# How a helical minibinder met the surface of YceD

The surface that this minibinder covered on YceD, the bacterial large ribosomal RNA subunit accumulation protein, combined a nonpolar patch, a neighboring acidic rim and a partly hydrophobic stretch near the C terminus. The binder lay against it with three helices. Nothing here was measured: all structures and outcomes were computed predictions.

Target sequence: MSQPRLIDGLQFARGAETLKGSLDLSRLPRLAEMRCVIQCLSYELRGRTDVQGRCWLQVSGDGALTLECQRCLKPVTFPLAFRAELLLAESEREIEAADDEFDRVLASKAMHVDRLVEDEVILALPMVPRHEQCSDGQGGTKAGKPSPFAELAKLKRIQ

Starting binder, 65 residues: SPLLDAMIEIAKERGFDQTPPFKMLVKRFNYLAGDGRRSEPVRERFVKMFIEVAEDFEEQVRANQ

The binder's second helix faced the patch formed by target Met34, Ile122, Leu123 and Met127, and the following loop approached the rim at target Asp103, Asp119 and Glu120. The first and third helices met target Phe149, Leu152 and Leu155. Each step was built on and compared with the best design so far, and only improvements were carried forward.

## The nonpolar patch and its flanks

For Met49 to Val, Ala54 to Met and Arg62 to Lys, all in the third helix, the predicted outcome was a large loss of affinity. Met49 had reached target Leu123 and Met127, whereas the shorter valine reached only Met127. Position 54 still touched target Phe149, and position 62 no longer sat near the like charge of target Lys145. Poorer coverage of the patch was a plausible cause, though no substitution was isolated.

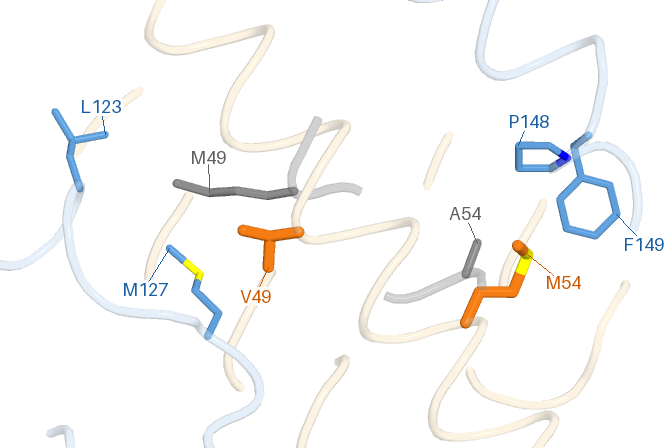
Met49 to Val and Ala54 to Met, with old side chains gray, new ones orange, and target Leu123, Met127 and Phe149 blue. Each close-up shows one of several predicted models, with close polar atoms joined by dashes; the description keeps to bonds found in a majority of the models.

With Leu32 to Asn, Val53 to Asp and Asp56 to Glu, the modelled complex seemed far more loosely bound. Leu32 had rested on target Asp119, Ile122 and Leu123, Val53 had covered target Met127, and Asp56 had paired with target Arg130. The variant could not be placed reliably, perhaps because two polar groups now faced a surface offering little to replace their water.

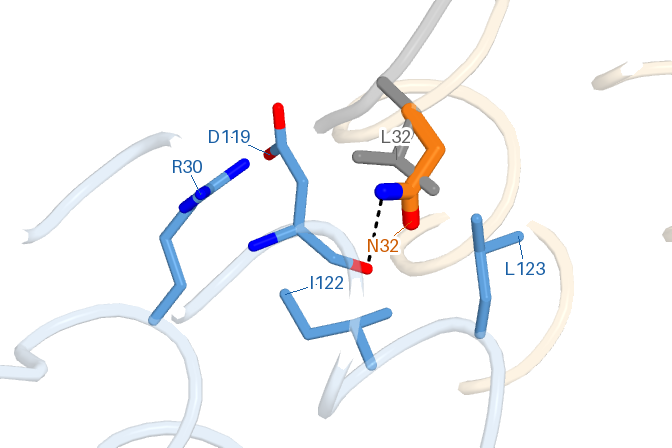
Leu32 to Asn, with target Asp119, Ile122 and Leu123.

Once Met7 to Trp, Arg14 to Glu and Glu52 to Asn were made, the predicted interaction was undermined. Positions 7 and 52 made little contact in either form. The charge reversal at position 14 kept the packing on target Phe149 but removed a salt bridge to target Glu151. Binder Leu3 and Ile10 also left target Leu155, suggesting a loosened first helix.

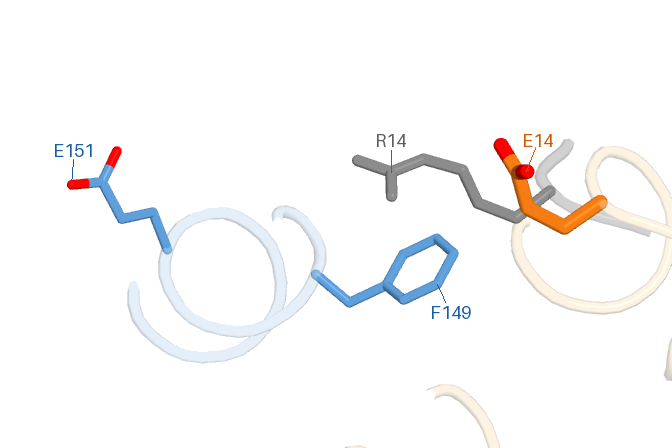
Arg14 to Glu, with target Phe149 and Glu151.

## The polar edges

The variant Glu59 to Gln gave roughly unchanged predicted affinity. Late in the third helix, the glutamate had only grazed target Lys142, while the glutamine hydrogen-bonded to target Arg130. In the binder's loop, Arg37 took over from Arg38 at target Asp103 and Val105, with no evident net benefit.

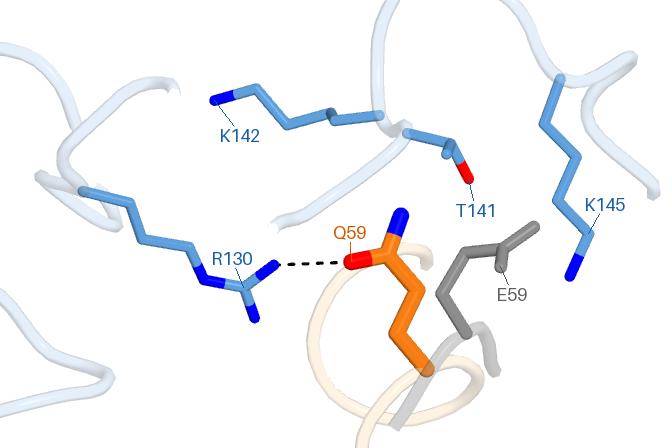
Glu59 to Gln, with target Arg130 and Lys142.

Applied to that loop, Ser39 to Arg was predicted to be neutral for binding. Both side chains merely brushed the surface around target Ile95, and the arginine formed no salt bridge with nearby target Glu96.

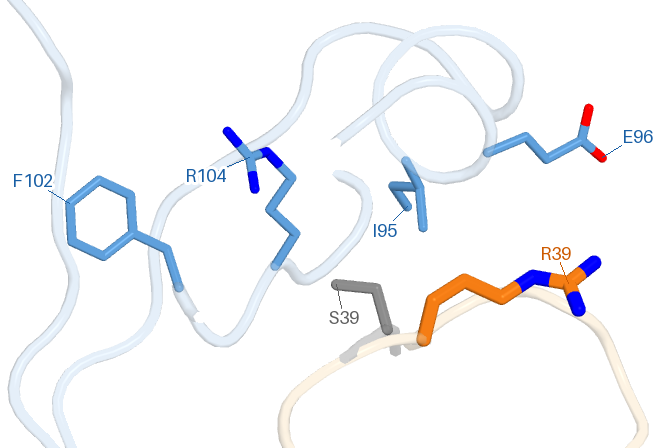
Ser39 to Arg, with target Ile95, Glu96, Phe102 and Arg104.

## Along and beyond the second helix

For Pro21 to Trp, Tyr31 to Asp and Met49 to Ile, the predicted outcome was a loss of affinity. Tyr31 had lain across target Arg30, Met34 and Ile122 and hydrogen-bonded to target Glu33, but the small aspartate scarcely reached even Arg30. Ile49, like valine before it, missed target Leu123. New packing by Trp21 on target Gln70 and Val128 apparently did not compensate.

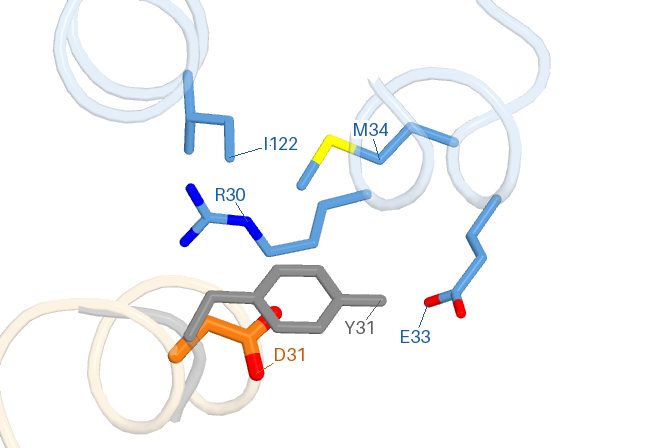
Tyr31 to Asp, with target Arg30, Glu33, Met34 and Ile122.

With Leu25 to Pro, the computed complex seemed much more loosely bound. The leucine had leaned on target Met127, and no dependable arrangement emerged for the variant. Proline lacks the backbone amide hydrogen that a helix uses, so it probably distorted the second helix as well as removing that contact.

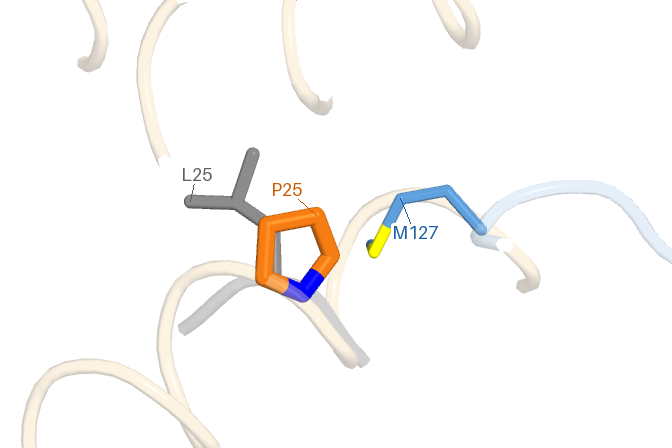
Leu25 to Pro, with target Met127.

After Glu40 to His, the predicted interaction stayed at about the level of the best design so far. At the start of the third helix, the glutamate had only skimmed target Lys156 and the histidine found no lasting partner, so little seemed at stake.

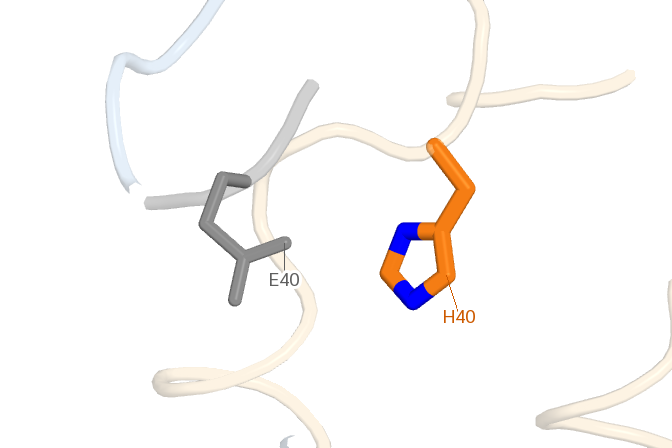
Glu40 to His, with the old binder laid onto the new pose and no target residue close enough to draw.

The variant combining Arg14 to Lys and Tyr31 to Trp showed a predicted affinity gain and became the best design so far. Trp31 gave up the tyrosine's hydrogen bonds but spread over target Arg30, Glu33, Met34 and Ile122, while binder Lys27 paired with Glu33 and binder Met24 reached target Met127. Lys14 kept target Phe149 but lost the bridge to target Glu151, making the broader ring the likelier source of the gain.

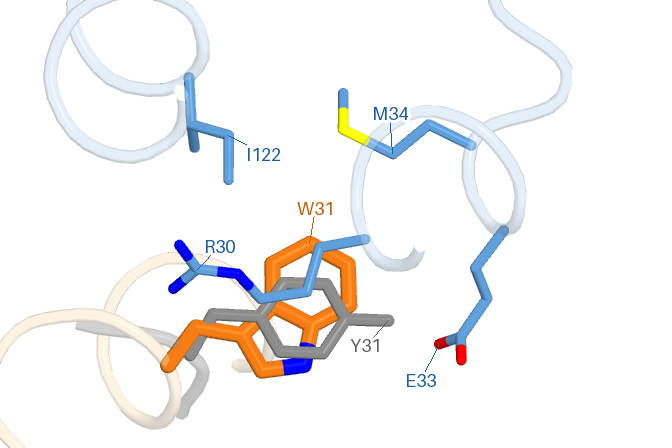
Tyr31 to Trp, with target Arg30, Glu33, Met34 and Ile122.

## The C-terminal stretch and the central backbone

Applied to this new binder, Leu3 to Phe, Ala54 to Leu and Arg62 to Asp were predicted to be neutral together. Phe3 touched target Leu155 as the leucine had, and Asp62 turned a repulsion from target Lys145 into a salt bridge. Positions 54 and 14 both lost target Phe149, which may have offset that attraction.

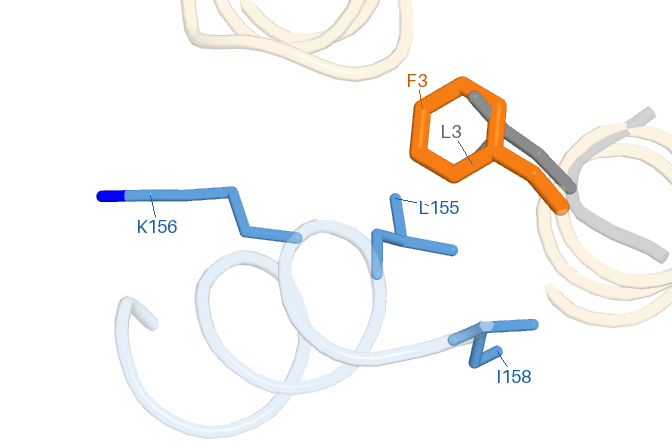
Leu3 to Phe, with target Leu155, Lys156 and Ile158.

For Arg28 to Glu and Val47 to Ile, the computed outcome was lower affinity. From the second helix, Arg28 had hydrogen-bonded to the backbone of target Ile122, Leu125 and Pro126. Glutamate cannot donate such bonds and paired with target Arg30 instead, while binder Trp31 lost most of its packing. Ile47 kept the valine's contacts, so suspicion fell on position 28.

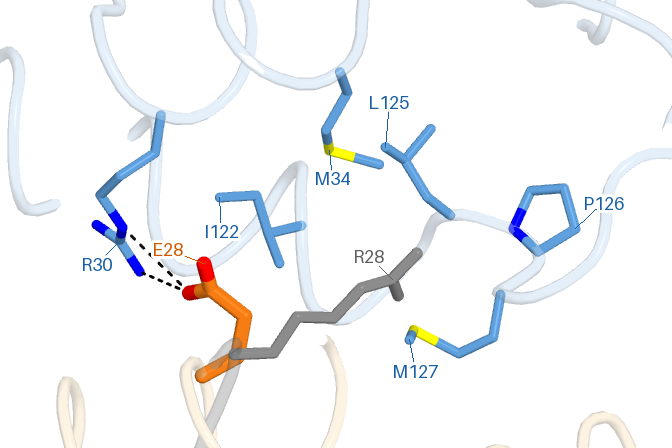
Arg28 to Glu, with target Arg30, Ile122, Leu125 and Pro126.

With Glu55 to Gln and Glu58 to Lys in the third helix, the modelled complex seemed about as tightly bound. Position 55 exchanged its hydrogen bond to target Ser147 for packing on target Pro148, while Lys58 bonded to the Ser147 backbone, an apparently even trade.

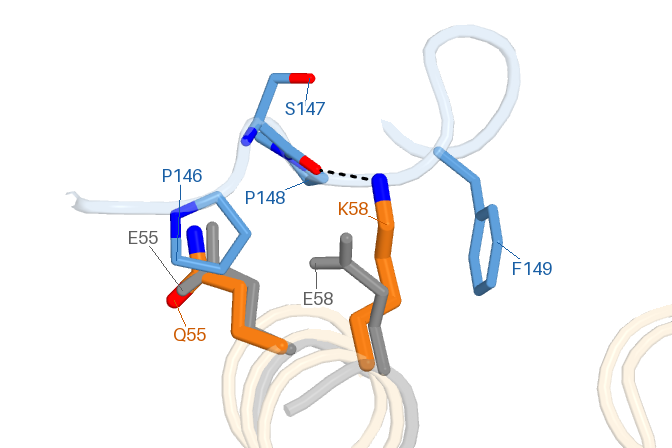
Glu55 to Gln and Glu58 to Lys, with target Ser147, Pro148 and Phe149.

Once Pro21 to Trp and Phe46 to Tyr were made, the predicted interaction was severely undermined. Trp21 again settled on target Gln70 and Val128, Tyr46 kept the contact with target Leu123, and binder Arg38 left target Val105. These contacts did not explain so large a loss. A buried hydroxyl at position 46, or bulk early in the second helix, might have been costly.

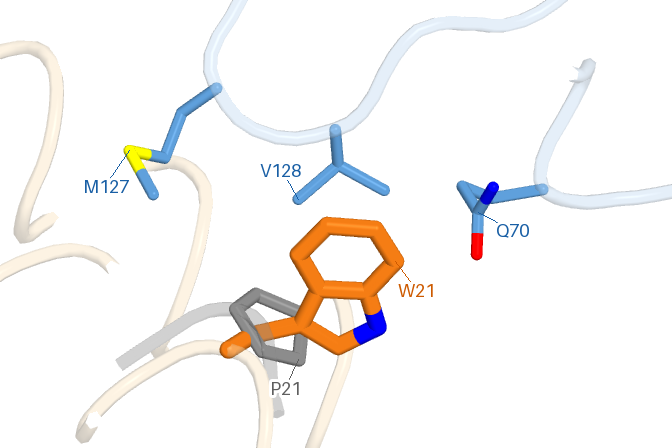
Pro21 to Trp, with target Gln70, Met127 and Val128.

The variant with Ile10 to Met, Pro21 to Leu and Val47 to Met came out about level in predicted affinity. Both methionines touched target Leu152, but the binder's packing on target Leu155 thinned. Leu21 may have compensated at target Gln70 and Val128, although the same contacts had accompanied losses with tryptophan.

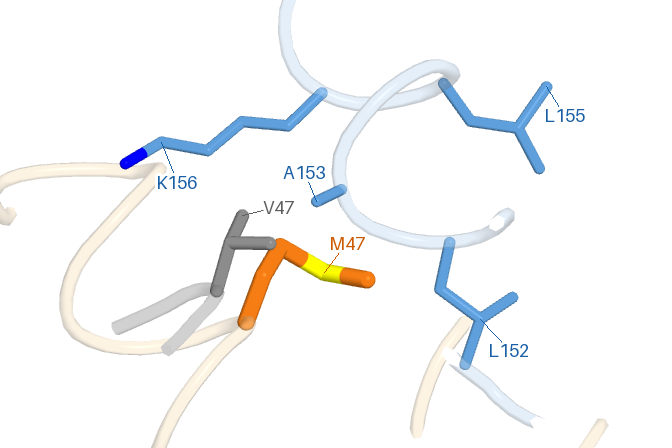
Val47 to Met, with target Leu152, Leu155 and Lys156.

In the first helix, Ile8 to Leu was predicted to be neutral for binding. Neither of these similar nonpolar side chains kept in touch with the target.

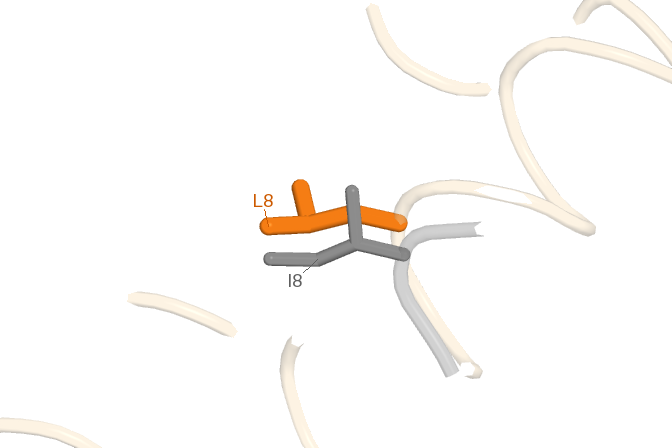
Ile8 to Leu, with no target residue near enough to draw.

## Between the patch and the acidic rim

For Met24 to Lys and Trp31 to Tyr, the predicted outcome was a loss of affinity. Met24 had spanned target Met34 and Met127, a nonpolar surface that the charged lysine hardly engaged. Tyr31 regained its hydrogen bond to target Glu33 but lost target Ile122. Both substitutions reduced packing, and either could have contributed.

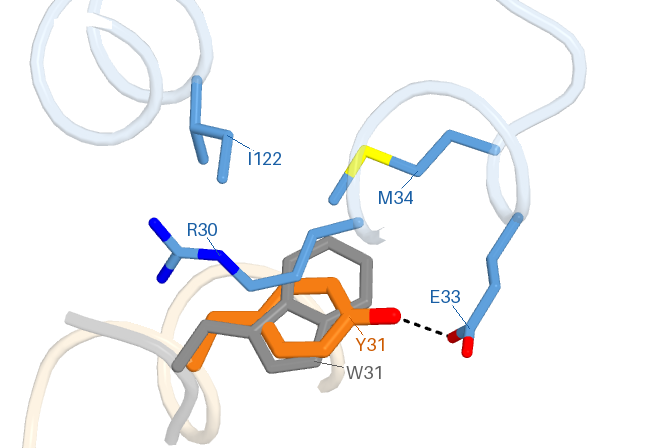
Trp31 to Tyr, with target Arg30, Glu33, Met34 and Ile122.

With Lys14 to Arg, Ser39 to Thr and Lys48 to Asp, the modelled complex seemed more tightly bound, and all three were carried forward. In the third helix, Lys48 had lacked a steady partner, whereas Asp48 formed a salt bridge with target Lys156. Position 39 moved its hydrogen bonding from the backbone of target Arg104 to that of target Phe102, and position 14 stayed on target Phe149. The new charge pair was a reasonable explanation, but was never tested alone.

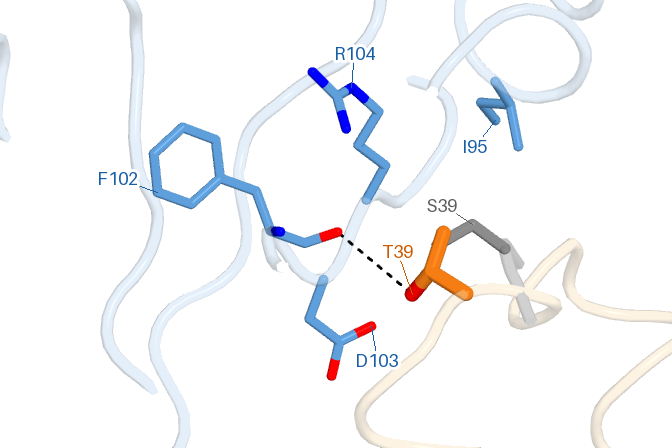
Ser39 to Thr, with target Ile95, Phe102 and Arg104.

Once Arg28 to Val was made, the computed interaction was weakened. Valine nestled against target Met34 and Ile122 but could not replace the hydrogen bonds to the target's backbone. Together with the glutamate variant, this single substitution suggested that the site preferred a long hydrogen-bond donor.

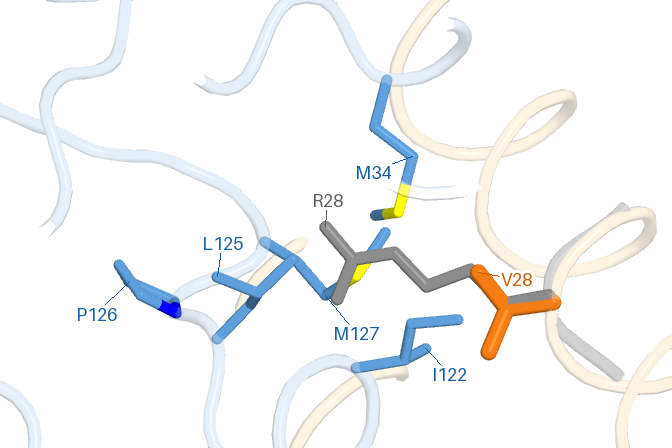
Arg28 to Val, with target Met34, Ile122, Leu125 and Pro126.

The variant Asp35 to Ser brought a predicted affinity gain and was kept. At the end of the second helix, the aspartate had paired with target Arg30 and Arg115 but sat close to the like charge of target Asp119. Serine hydrogen-bonded to Asp119 instead, and its backbone bonded to that of target Leu106. Binder Thr39 also gained contacts with target Ile95 and Arg104. Relief of repulsion and a better-seated loop probably outweighed the lost salt bridges.

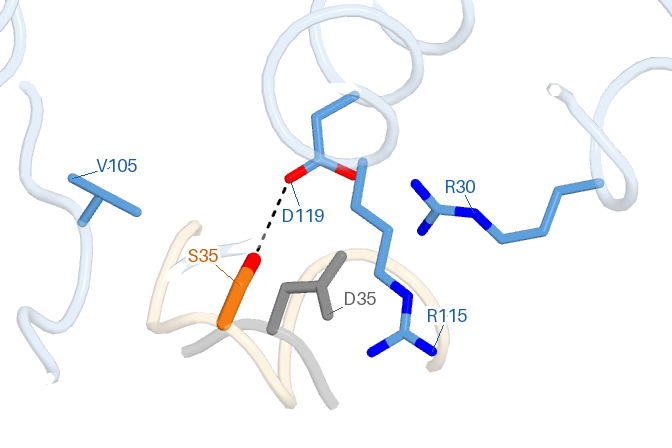
Asp35 to Ser, with target Arg30, Arg115 and Asp119.

## The whole interface

The best design overall differed from the start by Tyr31 to Trp, Asp35 to Ser, Ser39 to Thr and Lys48 to Asp. It was predicted to bind far better, with a confidently modelled interface.

Final binder: SPLLDAMIEIAKERGFDQTPPFKMLVKRFNWLAGSGRRTEPVRERFVDMFIEVAEDFEEQVRANQ

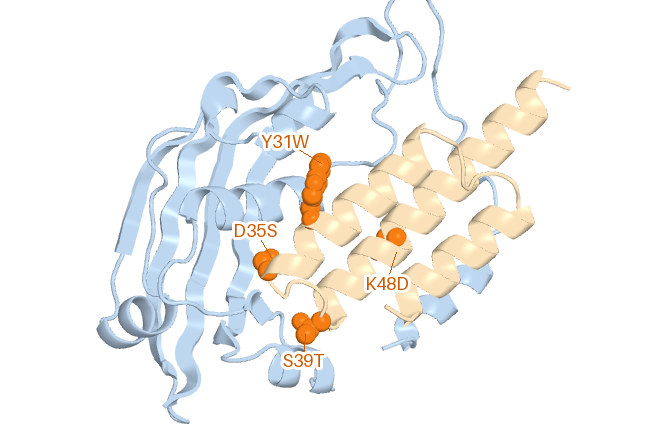
The final complex, with the target pale blue, the binder pale orange and side chains that differ from the start as orange spheres.

The predictions favored an intact second helix with a broad aromatic ring at binder position 31 and an arginine at 28 reaching the target's backbone. They also favored nonpolar side chains at binder positions 24, 25, 32, 49 and 53 over the patch, though most of these were changed only in combination. Around this center, the preferred binder had a small, neutral hydrogen-bonding residue at 35 beside target Asp119 and, as a set, Arg14, Thr39 and an acid at 48 facing target Lys156. Binder positions 8, 40, 55, 58 and 59 tolerated the substitutions tried.

The predictions disfavored proline at 25, removal of Arg28, and combinations that put polar groups on the patch, shortened Met49, reversed the charge at 14 or paired Trp21 with Tyr46.